User: What surface of the target does the binder cover?

Advisor: It covers a mostly helical face of Vank1, from Hyposoter didymator ichnovirus, where nonpolar side chains lie among charged ones. The binder is a 78-residue minibinder that meets this face with two helices. The structures and outcomes discussed here are computed, plausible but untested by experiment.

User: These are the starting sequences.

Target: MDDRNKYFRLMQDCALKHLFHGDEESEDTILHELARIGAFKEILRLAETSPGGFKDIVRTQNAQGELCTHLAAKVHSGRHAENLMKVLEEIGVDLNWQDGCAGNTVLHTTVCFQNYKLAAWLCRQPNVNVNARNYAGLTAYQMACKNGDKRLQEIFRKAGADCEKPDTSSEESDG

Binder: SMTLEEKKEETIKEIKDVKALFKKIKNDDIRKLVLESLVAGVGFLATGDDEEEADELLKEIKKLKKKFLEAVKEDEKQ

The predicted pose of the binder on its target:
Amino acid sequence: MDDRNKYFRLMQDCALKHLFHGDEESEDTILHELARIGAFKEILRLAETSPGGFKDIVRTQNAQGELCTHLAAKVHSGRHAENLMKVLEEIGVDLNWQDGCAGNTVLHTTVCFQNYKLAAWLCRQPNVNVNARNYAGLTAYQMACKNGDKRLQEIFRKAGADCEKPDTSSEESDG
Amino acid sequence: SMTLEEKKEETIKEIKDVKALFKKIKNDDIRKLVLESLVAGVGFLATGDDEEEADELLKEIKKLKKKFLEAVKEDEKQ
Repeated sequence: MDDRNKYFRLMQDCALKHLFHGDEESEDTILHELARIGAFKEILRLAETSPGGFKDIVRTQNAQGELCTHLAAKVHSGRHAENLMKVLEEIGVDLNWQDGCAGNTVLHTTVCFQNYKLAAWLCRQPNVNVNARNYAGLTAYQMACKNGDKRLQEIFRKAGADCEKPDTSSEESDG
Repeated sequence: SMTLEEKKEETIKEIKDVKALFKKIKNDDIRKLVLESLVAGVGFLATGDDEEEADELLKEIKKLKKKFLEAVKEDEKQ
């Protein structure tokens, strides 16, 4: 194997890792930053030009445990957020992936930020598990119940979500 | 003149410098330009094989880096 070719590949890998590893404090990758500003064209361009290293970045969590989808749903709402989710899914993001902190899917995140249009849109996606549970064992419907958000409850109910009320056993005496 | 390999090594250096400036820039329009520069550099590193295109890209990244440095100074004054 030619040592010069091996050295060049190592330098390319180092630059890609440097670019894809975020700032040490936030650990935001370039994909997190692109999602934060809603830069659809640049997201697609990045995926098109970096296929070998790109599969790792779509699954990379920042310091808060967020994937790019969670960050996008946190910052954007409405049709803009829907379009951004479409772009992220096109580049290989699984909309069922859980964040590292709470085990939330992006659907759970819509409850946290009252993202009604995005929640409805996600529920219409054939590969979104509307009954996914986070680390607390809660579905998005159950989180909407705890928040008293009747509009989200109806959105999830119409989408065919399991409408089991959240379990309150953790508030009972274990005796 | 620089070889293609040397141009790619220089591009790696410029990408690192531009990324370091990104976290210091607060203006969203300029942040978009920074991210566009980074995406273009990654594209060249991944698939670029035309030395004239590499020269033009590298020249443009260095030009934009100076603009990004000016933006950092403006933000620090505010």

Each candidate is compared with the parent sequence, the best design so far. Is the binder's L45M variant stronger or weaker than its parent?

Advisor: L45M is predicted to be weaker. In helix 2, L45 makes a backbone hydrogen bond to target Q12, while the variant cannot be placed reliably. Methionine has the same backbone, so that bond does not explain the loss.

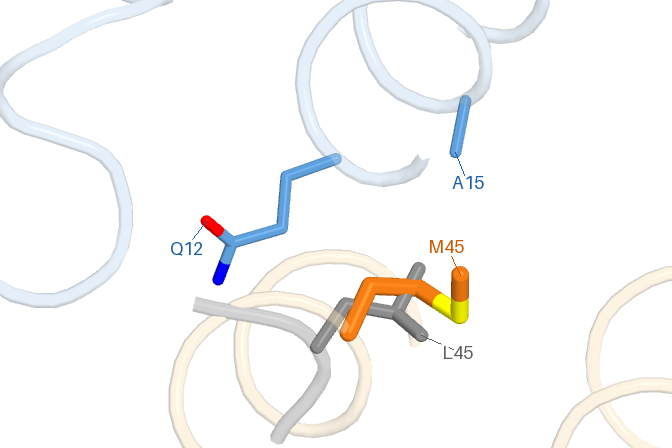
L45M near target Q12 and A15, with the old side chain gray, the new one orange and target residues blue. Only one of the repeated predictions is pictured each time, with dashes for its possible hydrogen bonds; the discussion ignores those that don't recur across predictions.

User: What does K16N do to the strength of the complex?

Advisor: Nothing notable, by prediction. Lysine and asparagine both rest against target H18 from helix 1, suggesting that the positive charge matters little. The parent stays.

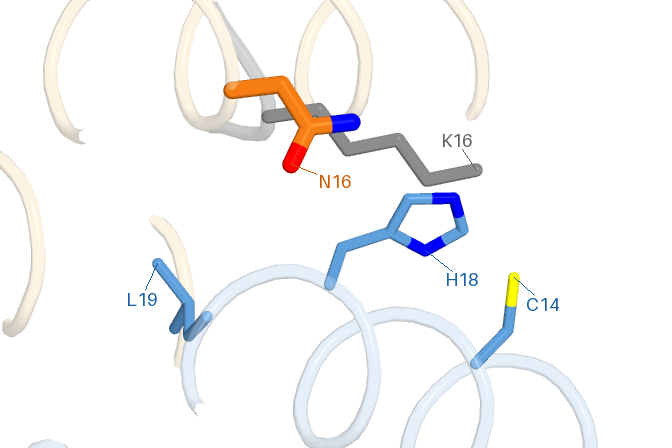
K16N with target C14, H18 and L19.

User: Does I15L improve complementarity with the target?

Advisor: Yes, predicted binding improves, and this becomes the parent sequence. Both isomers contact target L19 from helix 1. Leucine may fit better or favor the helix, though the contacts do not show why it wins.

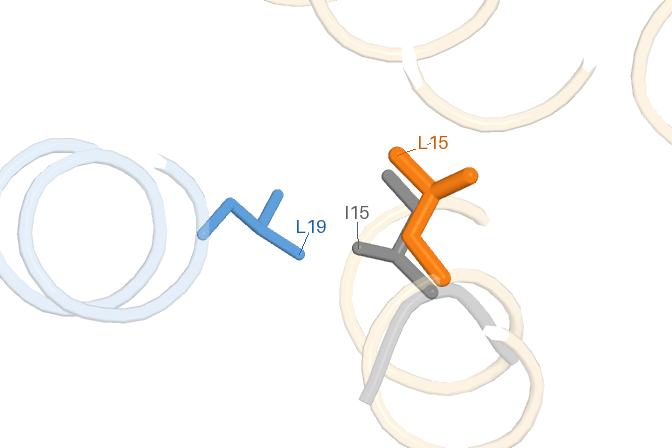
I15L beside target L19.

User: Is E36D a stronger binder than that parent, or a weaker one?

Advisor: A weaker one in the prediction. E36, in helix 2, lies against target E42 despite their like charges. Aspartate, which yields no dependable pose, keeps the charge on a shorter side chain that is generally less suited to helices.

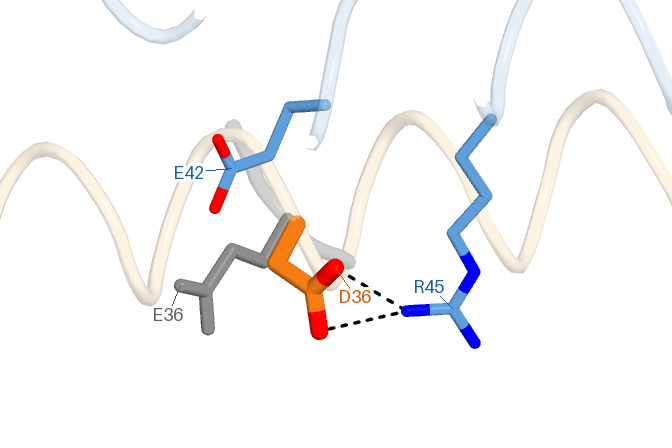
E36D with target E42 and R45.

User: How does F22V affect the strength of the complex?

Advisor: It is expected to weaken it. The helix 1 ring of F22 leans on target E33, and the valine variant's position is uncertain. A small side chain probably cannot supply the same broad surface.

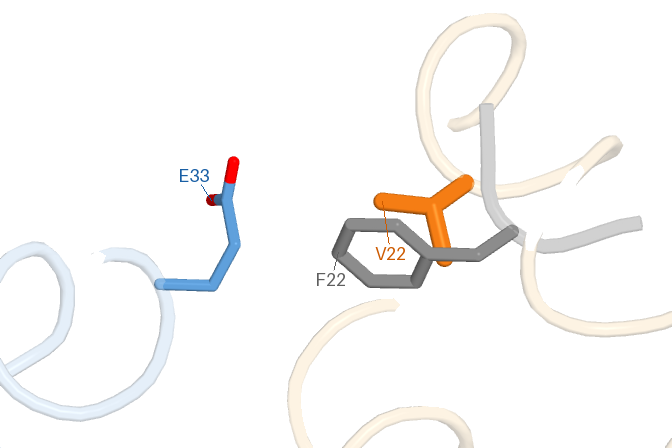
F22V beside target E33.

User: Does L35F+V39S make for a better fit?

Advisor: No, predicted binding worsens sharply, with no trustworthy pose. In helix 2, L35 contacts target E33, L34 and I37, and V39 contacts target L34, R45 and L46. A ring could crowd this patch and serine could leave it underfilled, but their effects cannot be separated.

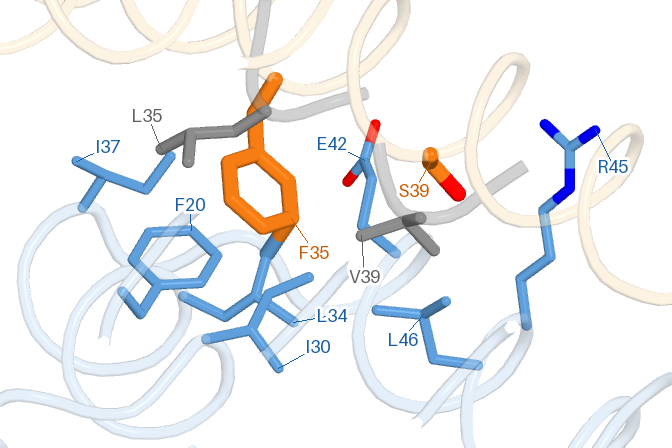
L35F+V39S with target F20, I30, L34, I37, E42, R45 and L46.

User: Stronger or weaker for I12Q+L35F?

Advisor: Much weaker, as modelled, and again without a clear placement. I12 in helix 1 covers target M11 and A15, nonpolar neighbors that seem ill suited to glutamine. L35F appears in both unfavorable pairs, which makes it suspect, but it is never tested alone.

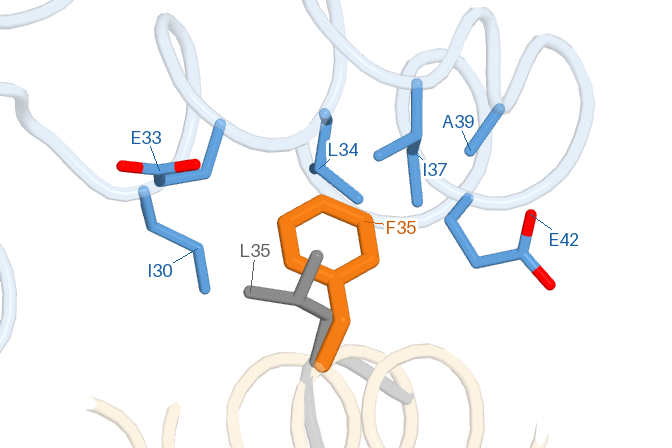
L35F, with the variant laid onto the earlier design's pose, among target I30, E33, L34, I37, A39 and E42.

User: What does K16L+G43A do to the complex?

Advisor: It strengthens it in the prediction, and both substitutions are carried forward. In this parent K16 has no consistent partner, whereas L16 settles against target H18 and L19. In helix 2, G43 only grazes target T49, while A43 contacts both R45 and T49. Elsewhere, binder E9 gains contact with target F8, and binder K23 loses its salt bridge to target D23. Added nonpolar surface plausibly helps, though neither substitution can be credited alone.

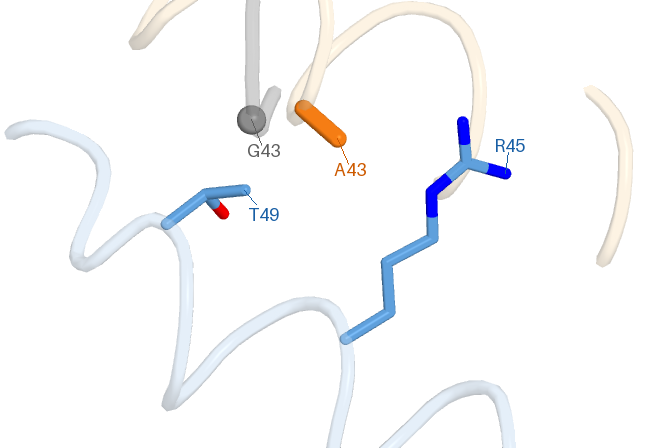
G43A with target R45 and T49.

User: Does K19Q+E36L improve complementarity?

Advisor: No, computed binding is far worse, and no reliable arrangement emerges. K19, in helix 1, hydrogen bonds to the backbone of target H18 and H21 and lies along H18 and L19. Glutamine may be too short to do the same. E36L removes the like charge near target E42, but its own effect is hidden in the pair.

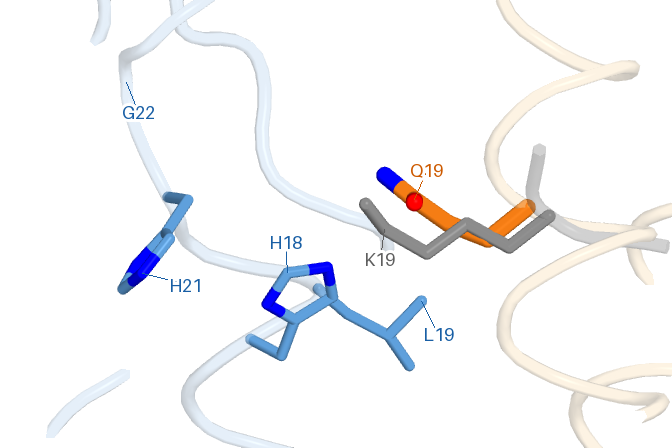
K19Q with target H18, L19, H21 and G22.

User: Which describes F22M, stronger or weaker than the parent?

Advisor: Weaker, according to the prediction. Methionine only brushes target E33, where phenylalanine rests firmly, although binder K8 gains contact with target F8. Together with the valine result, this suggests that the ring's shape matters beyond simply being nonpolar.

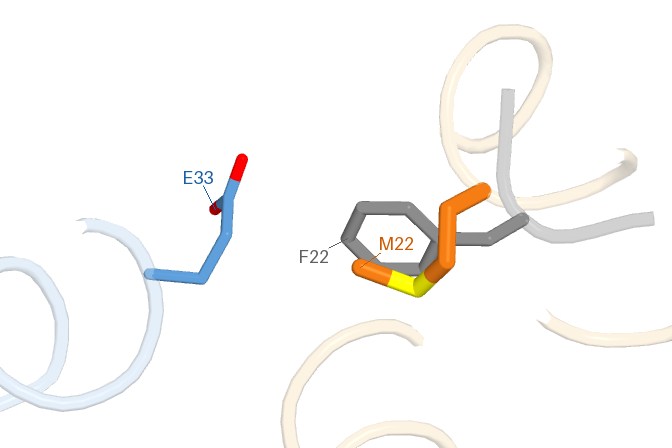
F22M beside target E33.

User: What happens to the strength of the complex with V39Q?

Advisor: It is predicted to fall steeply, leaving the pose unresolved. V39 sits among target L34, E42, R45 and L46. A longer, polar side chain probably fits badly against the two leucines, a reading also consistent with the earlier serine pair.

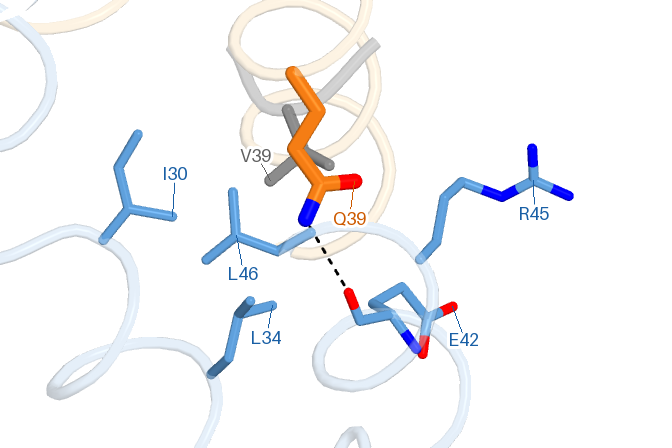
V39Q with target I30, L34, E42, R45 and L46.

User: Does E9R+K19L improve the fit?

Advisor: No, modelled binding worsens greatly, and the binder has no convincing placement. E9, in helix 1, touches target F8, and arginine reverses its charge. Leucine cannot make K19's side-chain hydrogen bonds to the backbone of target H18 and H21. Both pairs that replace K19 fare badly, which points to this lysine without isolating it.

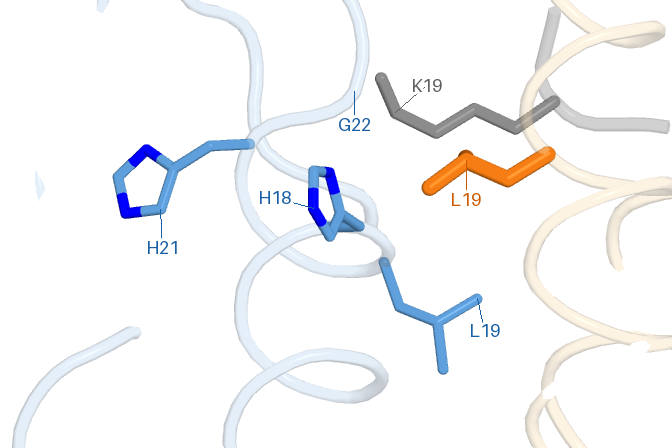
K19L with target H18, L19, H21 and G22.

User: Is E9I+A46N stronger or weaker than the parent?

Advisor: Stronger by prediction, so it becomes the parent sequence. I9 keeps the contact with target F8 and adds M11, both suitable nonpolar partners. In helix 2, A46 touches target P51, whereas N46 lies against target T49 and hydrogen bonds to its backbone and to S50. Binder K8 also gains contact with target F8 and binder L45 bonds to target Q12, while binder A43 loses target R45. Either substitution, or both, could account for the gain.

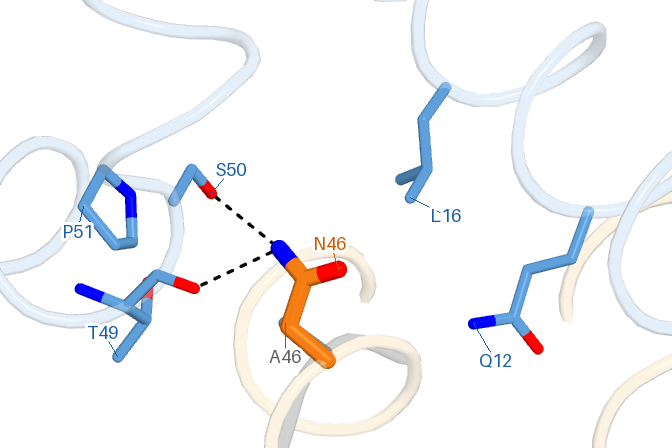
A46N with target Q12, L16, T49, S50 and P51.

User: What does E36K do to the strength of the complex?

Advisor: Nothing notable is predicted, so E36 stays. Lysine keeps the contact with target E42 and removes the like-charge pairing, but forms no salt bridge. Since aspartate does worse, side-chain reach or helix preference may count for more here than charge.

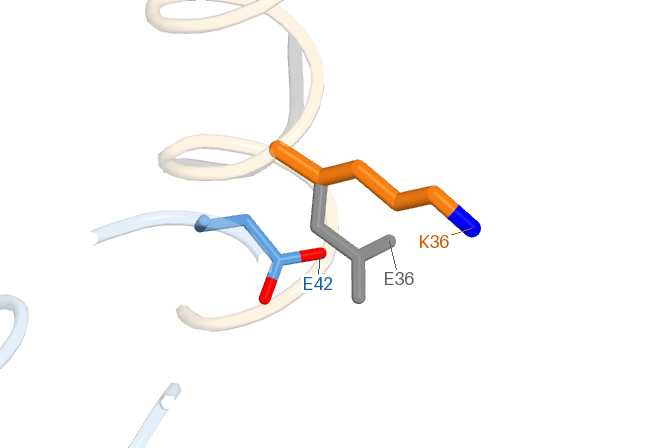
E36K beside target E42.

User: Does V42I improve complementarity?

Advisor: Yes, predicted binding improves, and the substitution is kept. From helix 2, V42 contacts target L16, F20 and L46. Isoleucine retains these and reaches target L19, so its extra carbon probably fills spare room in this hydrophobic patch. Binder K23 loses a contact with target D23.

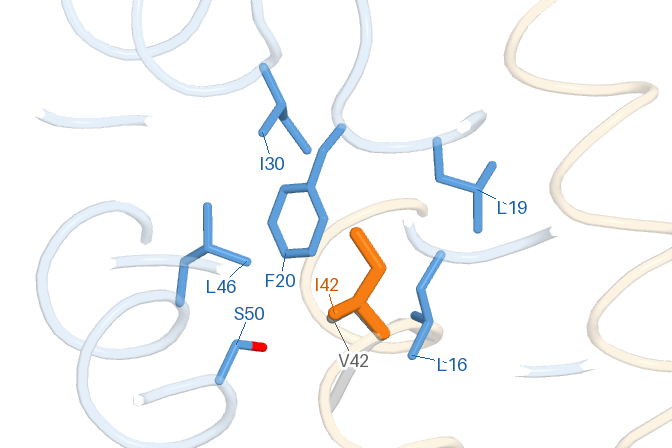
V42I with target L16, L19, F20, I30, L46 and S50.

User: Which design is best overall?

Advisor: The one carrying E9I+I15L+K16L+V42I+G43A+A46N. It is predicted to bind far better than the start, with a confidently modelled interface.

Final binder: SMTLEEKKIETIKELLDVKALFKKIKNDDIRKLVLESLVAGIAFLNTGDDEEEADELLKEIKKLKKKFLEAVKEDEKQ

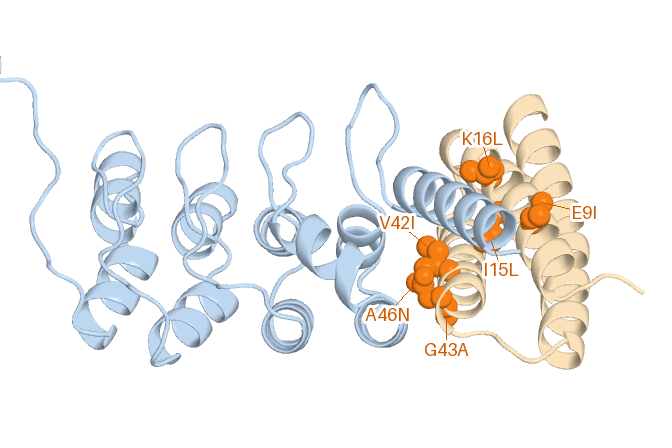
The final complex, with the target pale blue, the binder pale orange and side chains that differ from the start as orange spheres.

User: What does this target want from a binder?

Advisor: The predictions favor closely fitted nonpolar side chains at the center: binder L15 against target L19, I42 against target L16, L19, F20 and L46, and compact V39 against target L34 and L46. They also favor keeping the ring of F22 over target E33, and leucine at binder position 45.

Evidence from paired substitutions supports nonpolar I9, I12, L16, L35 and A43 on the binder, along with K19 and N46, which hydrogen bond to the target backbone. Binder R31 forms a salt bridge with target E33, though its contribution is untested.

The predictions disfavor glutamine at binder position 39, valine or methionine at 22, methionine at 45 and aspartate at 36, where reversing the charge brings no gain. Replacing K19 or putting a ring at 35 also looks risky, although neither is tested alone.